Client: My starting design is a nanobody against a DUF5329 family protein from Spartinivicinus.

Target: MDSMINRWVLLVASMFVLVSPTQASEQFANEVRYLKQQVKDTHCRFLYNGKQYQPAAMLDYIERKQTVFKDDISNAEEFIVLTASRSAKTGQPLKIQCPGKPAMKTKGWLLDKLQTYRLMSQSVAN

Starting nanobody: EVQLVESGGGVVQPGGSLRLSCVASRIISNLFLMAWYRQTPGNQRDWLATITKSGRTNYADSVKGRFTVSRDNAKNTVYLQMNSLRPEDTALYYCRDFKNDYWGQGTLVTVSS

Backbone model:
Amino acid sequence: MDSMINRWVLLVASMFVLVSPTQASEQFANEVRYLKQQVKDTHCRFLYNGKQYQPAAMLDYIERKQTVFKDDISNAEEFIVLTASRSAKTGQPLKIQCPGKPAMKTKGWLLDKLQTYRLMSQSVAN
Amino acid sequence: EVQLVESGGGVVQPGGSLRLSCVASRIISNLFLMAWYRQTPGNQRDWLATITKSGRTNYADSVKGRFTVSRDNAKNTVYLQMNSLRPEDTALYYCRDFKNDYWGQGTLVTVSS
């Protein structure tokens, strides 16, 4: 009785190892990489602490906060909220302003990029 | 529907203490990044403190050393312990859920001699 249960458990565990935790961890890493690339490549400027910042400065800010909050980030939404949504100094929303457009919250901008990435990933899997 | 409810405000003398509570609805199933703000008439809401799900905290300089944010995840509640209160701490106090962008309705704190 116990040996048949152990064989079934091993087979099921092997299948889950192939598809479950490794794929979820890789998708999270890919989503974060994509979001950072959107910040790096944008023509927009970032607004916080009463100043305007280039993409390189914003990316550095995000990476520093990712290190600080490593143990609190388990998915891309939590990454966005903790690293790119508000000023650590003032608590005010971080904003992005693209040429010819009004400023918007950086949180909303990154969530939209994340949604686009996820839709592209679904299309590739089809 | 109301998702965050602050309580514990009241009138205290300078140097006094209050403990505020913010109870989250069960619809907000797992509190993530929570914060306290305050607002005086004619001004925008000022950030005071943040607490992450792991308990990491950050404070505005104006309240560091006097205010302590804490959480009780089993009760879906965040607290603000306010010590050494000053007249300039008189304000309407709000909690905020940064993941869902919810605000509470506020609780009034008056520090007067």

How does it sit?

Consultant: All structures and binding changes here are computed, and none is confirmed by measurement. Numbering is sequential along each chain, without an antibody scheme. The binder's CDR1 rests on the target's helical E78, V81 and L82, while CDR2 meets V68, F69, D72 and E78. CDR3 faces the target's basic R86, K105 and K107, and framework residues Y37 and W47 meet its loop around G91.

Client: Binder R96 sits near target K105, and binder F98 lies against R86. Is a variant with R96→S and F98→M likely to gain or lose affinity?

Consultant: It is predicted to gain a great deal, and becomes the baseline. M98 keeps the contact with R86, while S96 makes no lasting contact. Removing a positive charge beside a lysine plausibly relieves repulsion, though methionine may contribute too.

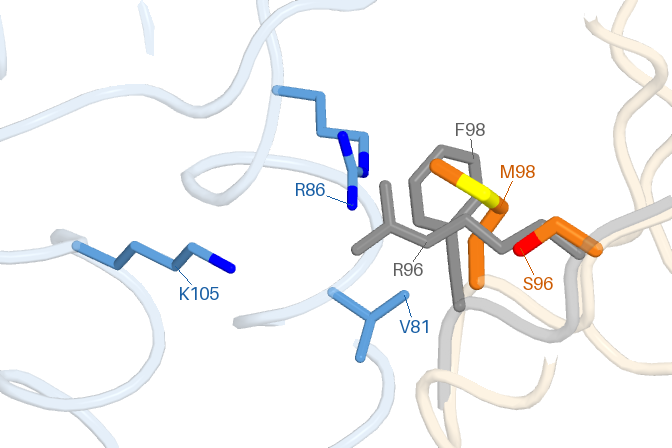
R96→S and F98→M near target V81, R86 and K105, with old side chains gray, new ones orange and target residues blue. Dashes in these pictures mark polar contacts in a single prediction; the discussion ignores those that don't recur across predictions.

Client: Consider F32→I and D101→E. Binder F32 covers E78, V81 and L82, and D101 pairs with K107. Is binding raised, lowered or preserved?

Consultant: Preserved, by prediction, so the baseline stays. I32 lets go of V81, while E101 reaches K105 as well as K107. These conservative replacements may be neutral or may offset each other.

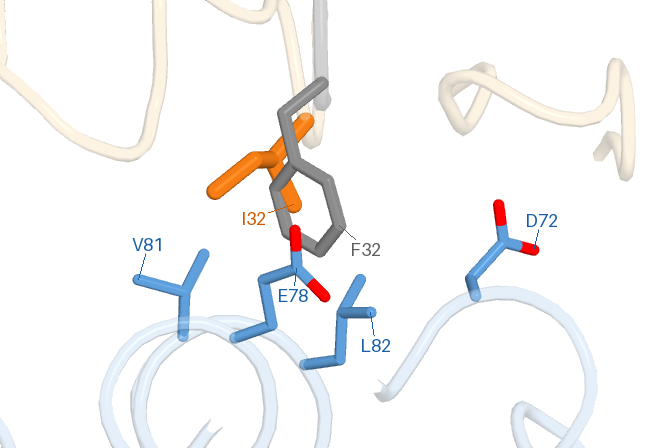
F32→I beside target D72, E78, V81 and L82.

Client: Binder L33 shares target V81 and L82 with F32. Are F32→L and L33→N expected to increase affinity?

Consultant: No, a large decrease is expected. The binder shifts, L32 loses its footing and N33 only grazes the target. A polar amide probably suits this hydrophobic patch poorly.

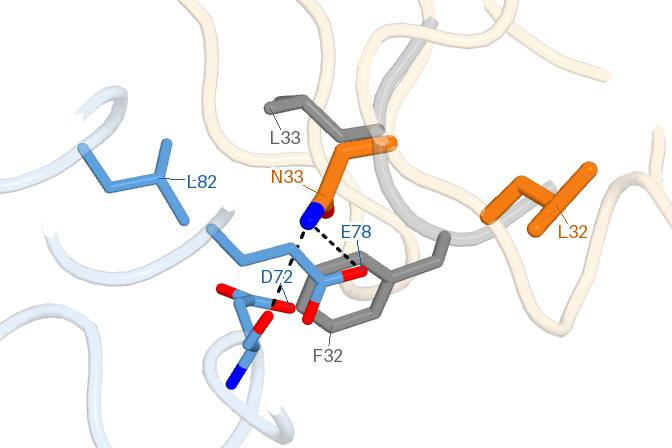
F32→L and L33→N near target D72, E78 and L82, with the old binder superimposed on the new pose.

Client: Binder T52 touches F69 and hydrogen-bonds to D72, and K53 pairs with E78. With T52→K and K53→H, does the binder become less sticky?

Consultant: Yes, far less in the prediction, which finds no reliable placement. Lysine may be too long for threonine's spot, and mostly uncharged histidine would weaken the salt bridge.

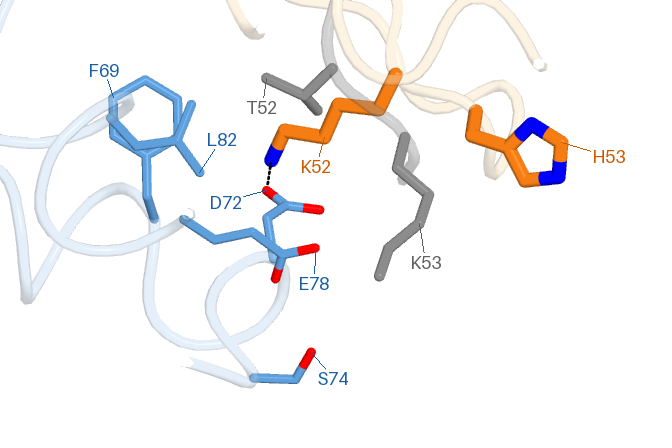
T52→K and K53→H near target F69, D72, S74, E78 and L82.

Client: Binder S54 hydrogen-bonds to D72, and F32 lies on the E78–L82 helix. Would binding be better or worse after F32→W and S54→N?

Consultant: Much worse, as modelled. W32 hydrogen-bonds to E78 but leaves L82, N54 disengages, and neighbouring CDR2 contacts go too. Either larger side chain could be displacing that loop.

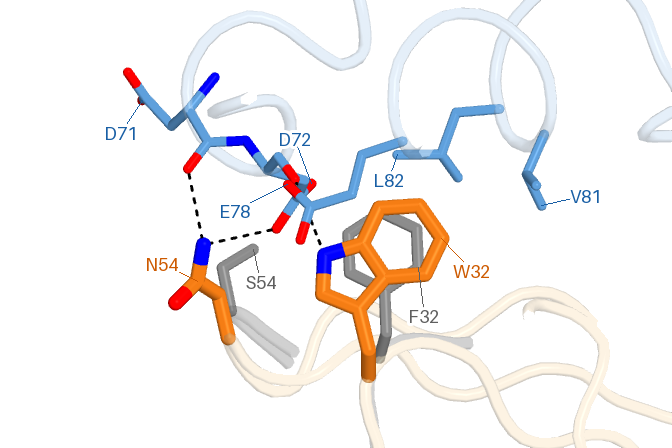
F32→W and S54→N near target D71, D72, E78, V81 and L82.

Client: Binder R56 lies on V68 and F69, hydrogen-bonding to the V68 backbone. Is binding enhanced by R56→W, together with F32→L on the helical patch?

Consultant: Yes, it is predicted to be enhanced, and this is the new baseline. L32 keeps phenylalanine's partners. W56 gives up the hydrogen bond but still covers V68 and F69, nonpolar residues that should suit an aromatic ring. The credit can't be divided, but L32's fit here points to asparagine as the earlier problem in CDR1.

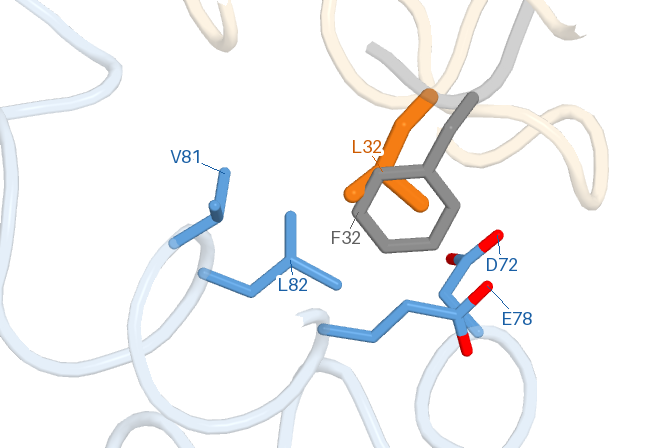
F32→L beside target D72, E78, V81 and L82.

Client: Binder S54 now touches D71 besides D72, and D101 pairs with R86, K105 and K107. How do you assess S54→N with D101→E?

Consultant: Likely to lose affinity, the prediction says. E101 keeps those salt bridges, but N54 loses D71 and the side-chain hydrogen bond to D72. Glutamate seemed tolerable before, so I suspect the missing serine hydroxyl.

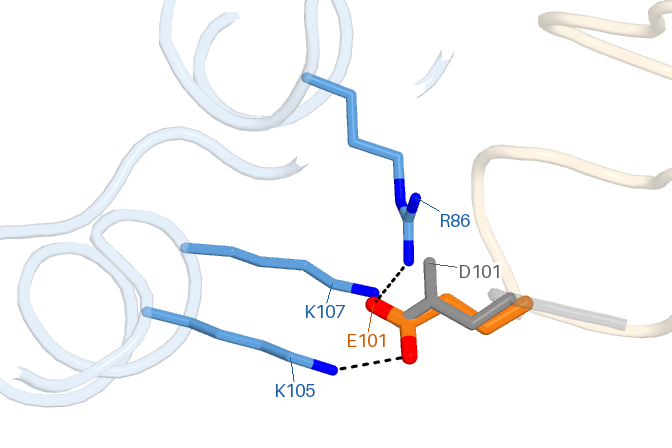
D101→E among target R86, K105 and K107.

Client: Consider N58→L and K99→E. Binder N58 just brushes K89, while K99 touches V81 and bonds through its backbone to K107. What happens to binding?

Consultant: It is computed to hold, and the baseline is unchanged. L58 settles against K89, and E99 keeps lysine's contacts. A backbone hydrogen bond needs no particular side chain, which may explain why reversing the charge is tolerated.

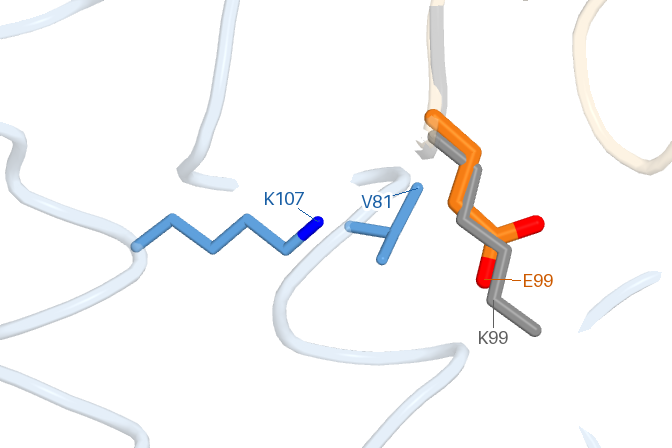
K99→E near target V81 and K107.

Client: Binder K53 engages D72 and E78, and D101 the basic cluster. Should K53→G with D101→T increase affinity?

Consultant: No, a steep decrease is expected, with no dependable binding arrangement. Both replacements remove a charge that complements the target, so either could be responsible.

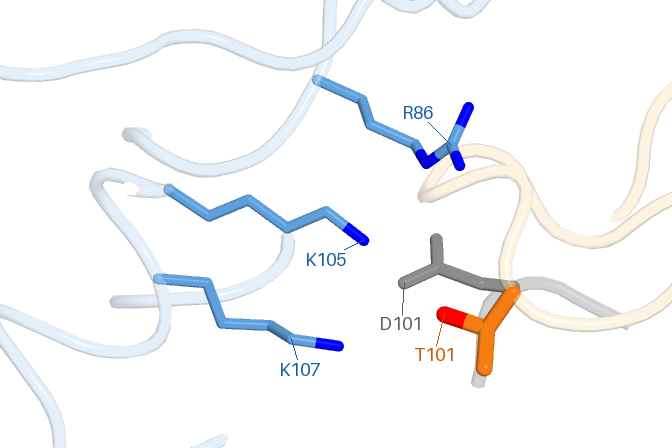
D101→T near target R86, K105 and K107, with the variant superimposed on the earlier design's pose.

Client: Binder L32 covers E78, V81 and L82, and D101 has its salt bridges. Is the variant with L32→K and D101→E less sticky?

Consultant: Yes, much less by prediction, and its position is uncertain. E101 kept its salt bridges in earlier variants, so I suspect lysine, whose charge would be costly to bury against V81 and L82, even with E78 nearby.

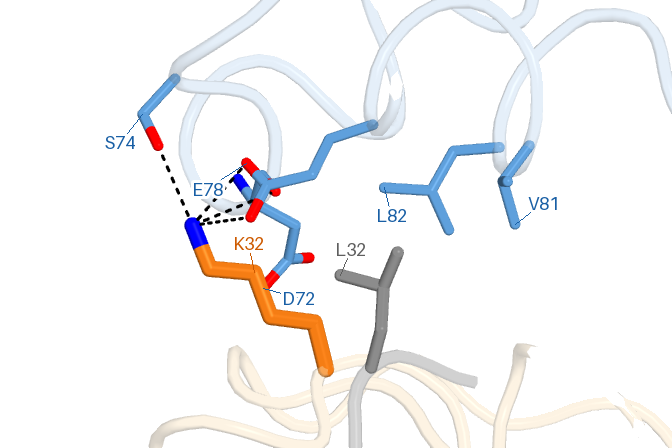
L32→K near target D72, S74, E78, V81 and L82.

Client: At those same positions, would binding be better or worse after L32→F and D101→Y?

Consultant: Worse, the modelling suggests. F32 keeps leucine's partners, and Y101 spreads over S85, R86, P93, K105 and K107. But its salt bridges are gone, as is binder K53's with E78. Broader contact apparently doesn't make up for charge pairing.

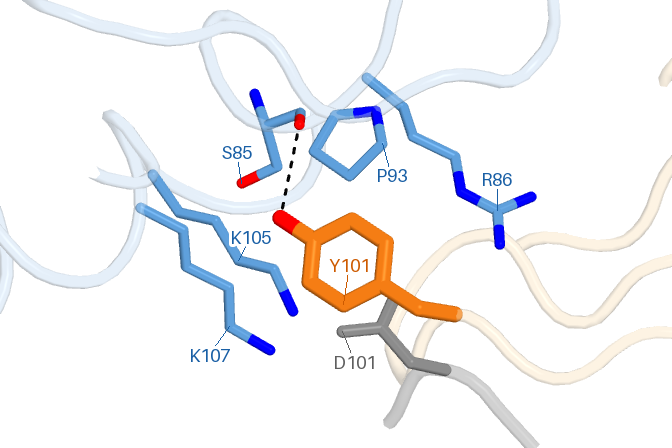
D101→Y among target S85, R86, P93, K105 and K107.

Client: Binder M98 rests on R86 and G91, and S54 on D71 and D72. Do S54→K and M98→E enhance binding?

Consultant: No, it is predicted to diminish. E98 forms a salt bridge with R86 but leaves G91. K54 loses serine's side-chain hydrogen bond without forming a salt bridge to D72. That loss may outweigh the new pairing, though neither replacement is tested alone.

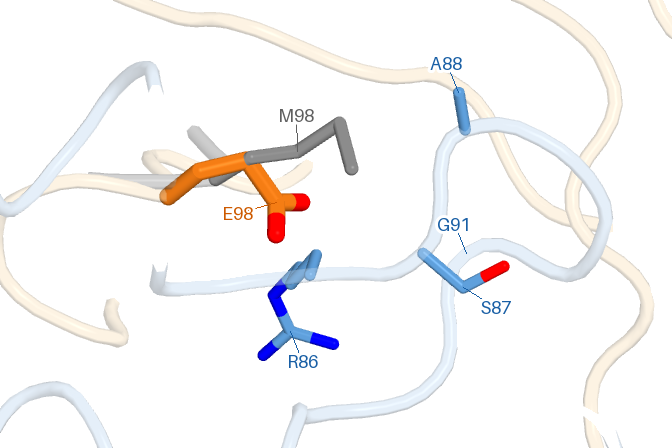
M98→E near target R86, S87, A88 and G91.

Client: What about S54→K, again at the contact with D72, paired with L32→Q on the helical patch: gain or loss?

Consultant: A large predicted loss. Q32 leaves the patch, K54 has no stable partner, and K53 loses D72 and E78. This fares worse than the previous K54 variant, consistent with position 32 needing a hydrophobic side chain.

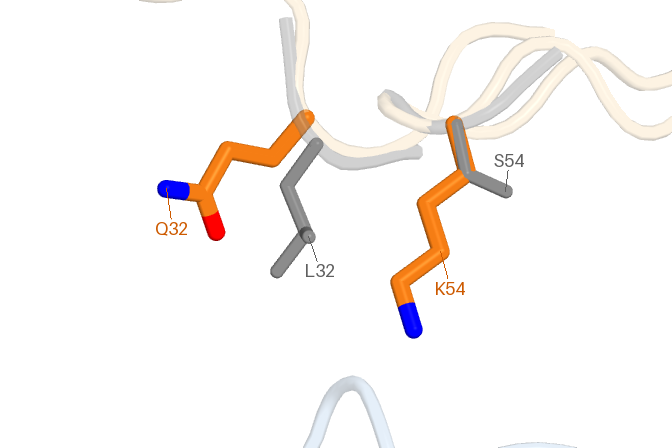
L32→Q and S54→K, with the old binder superimposed on the new pose and no target residue close enough to draw.

Client: Consider L33→P and N58→Q. Binder L33 touches L82, and N58 skims K89. Does binding rise, fall or hold?

Consultant: It falls sharply in the prediction. P33 reaches F69, D72 and L82, but the binder moves and L32 comes off its patch. Proline's rigid backbone may distort CDR1, while Q58 hardly meets the target.

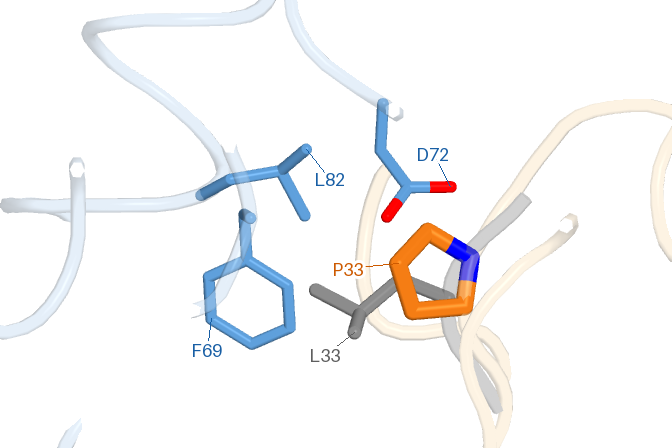
L33→P near target F69, D72 and L82, with the old binder superimposed on the new pose.

Client: Binder L32 and L33 both touch L82. Are L32→F and L33→T expected to increase affinity?

Consultant: No, a large decrease is expected. Both keep their partners, though CDR2 loses some hold on D71 and D72. The contacts don't explain so large a drop, but phenylalanine served in an earlier baseline, so threonine may be too small and polar.

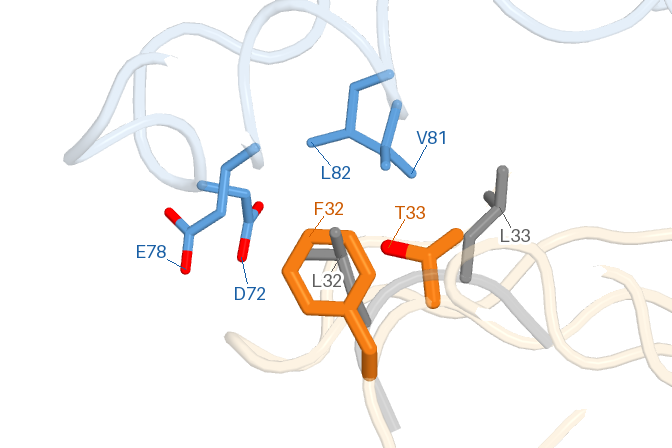
L32→F and L33→T near target D72, E78, V81 and L82.

Client: Binder T50 lightly touches A88, while T52 holds F69 and D72. Do T50→D and T52→G make the binder less sticky?

Consultant: Yes, less sticky as computed. D50 gains a salt bridge with R86, but G52 has no side chain to meet F69 or hydrogen-bond to D72, which probably costs more.

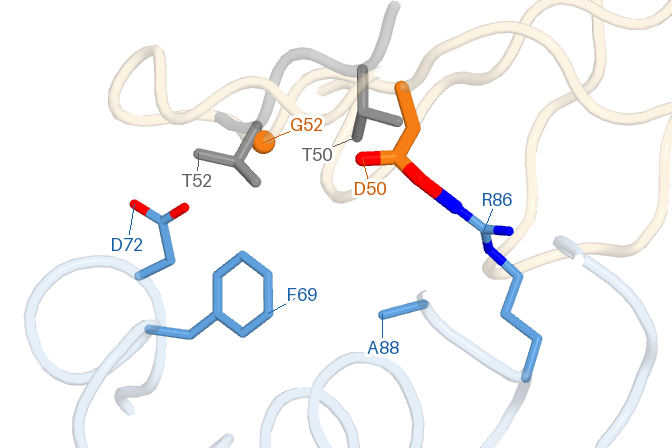
T50→D and T52→G near target F69, D72, R86 and A88.

Client: Binder L33 touches L82, and K99 meets V81 and K107. Would binding be better or worse after L33→Y and K99→T?

Consultant: Predicted to be better, so both replacements are kept. Y33 spans F69 and L82, T99 retains lysine's contacts, and binder S96, D97 and N100 gain hydrogen bonds to R86. The ring plausibly fills the space between the helices, though threonine may also help CDR3 settle.

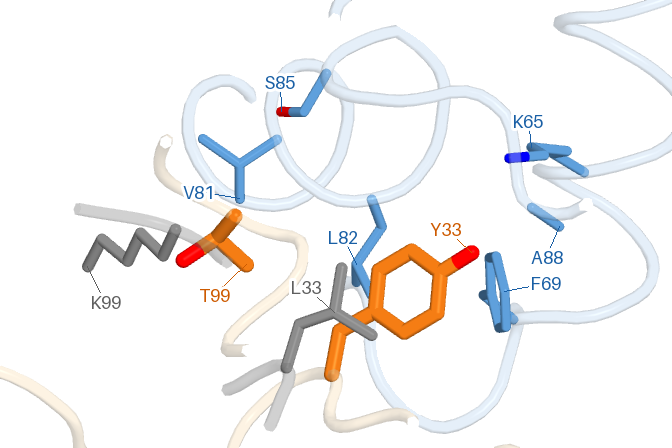
L33→Y and K99→T near target K65, F69, V81, L82, S85 and A88.

Client: Which design comes out best overall?

Consultant: That one, carrying F32→L, L33→Y, R56→W, R96→S, F98→M and K99→T. Its modelled interface is confident, and its predicted binding far exceeds the start's.

Final nanobody: EVQLVESGGGVVQPGGSLRLSCVASRIISNLLYMAWYRQTPGNQRDWLATITKSGWTNYADSVKGRFTVSRDNAKNTVYLQMNSLRPEDTALYYCSDMTNDYWGQGTLVTVSS

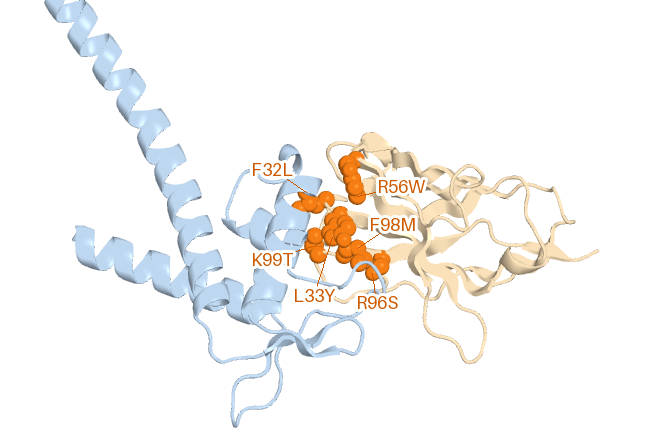
The final complex, with the target pale blue, the binder pale orange and side chains that differ from the start as orange spheres.

Client: So what does this target want from a binder?

Consultant: The predictions favor hydrophobic cover for its V68, F69 and L82, with leucine at binder position 32 and aromatics at 33 and 56. Its D72 favors small hydroxyl side chains at binder 52 and 54, with lysine retained at 53 near the acidic residues. Its basic R86, K105 and K107 favor an acid at binder 101, a small neutral residue at 96 and methionine at 98. Positions 58 and 99 look more forgiving.

Since replacements come in pairs, individual roles remain inferences. Still, the predictions argue against polar or charged residues at 32, small polar residues or proline at 33, larger residues at 54, a positive charge at 96, and giving up the hydrogen bonds to target D72 for a salt bridge elsewhere.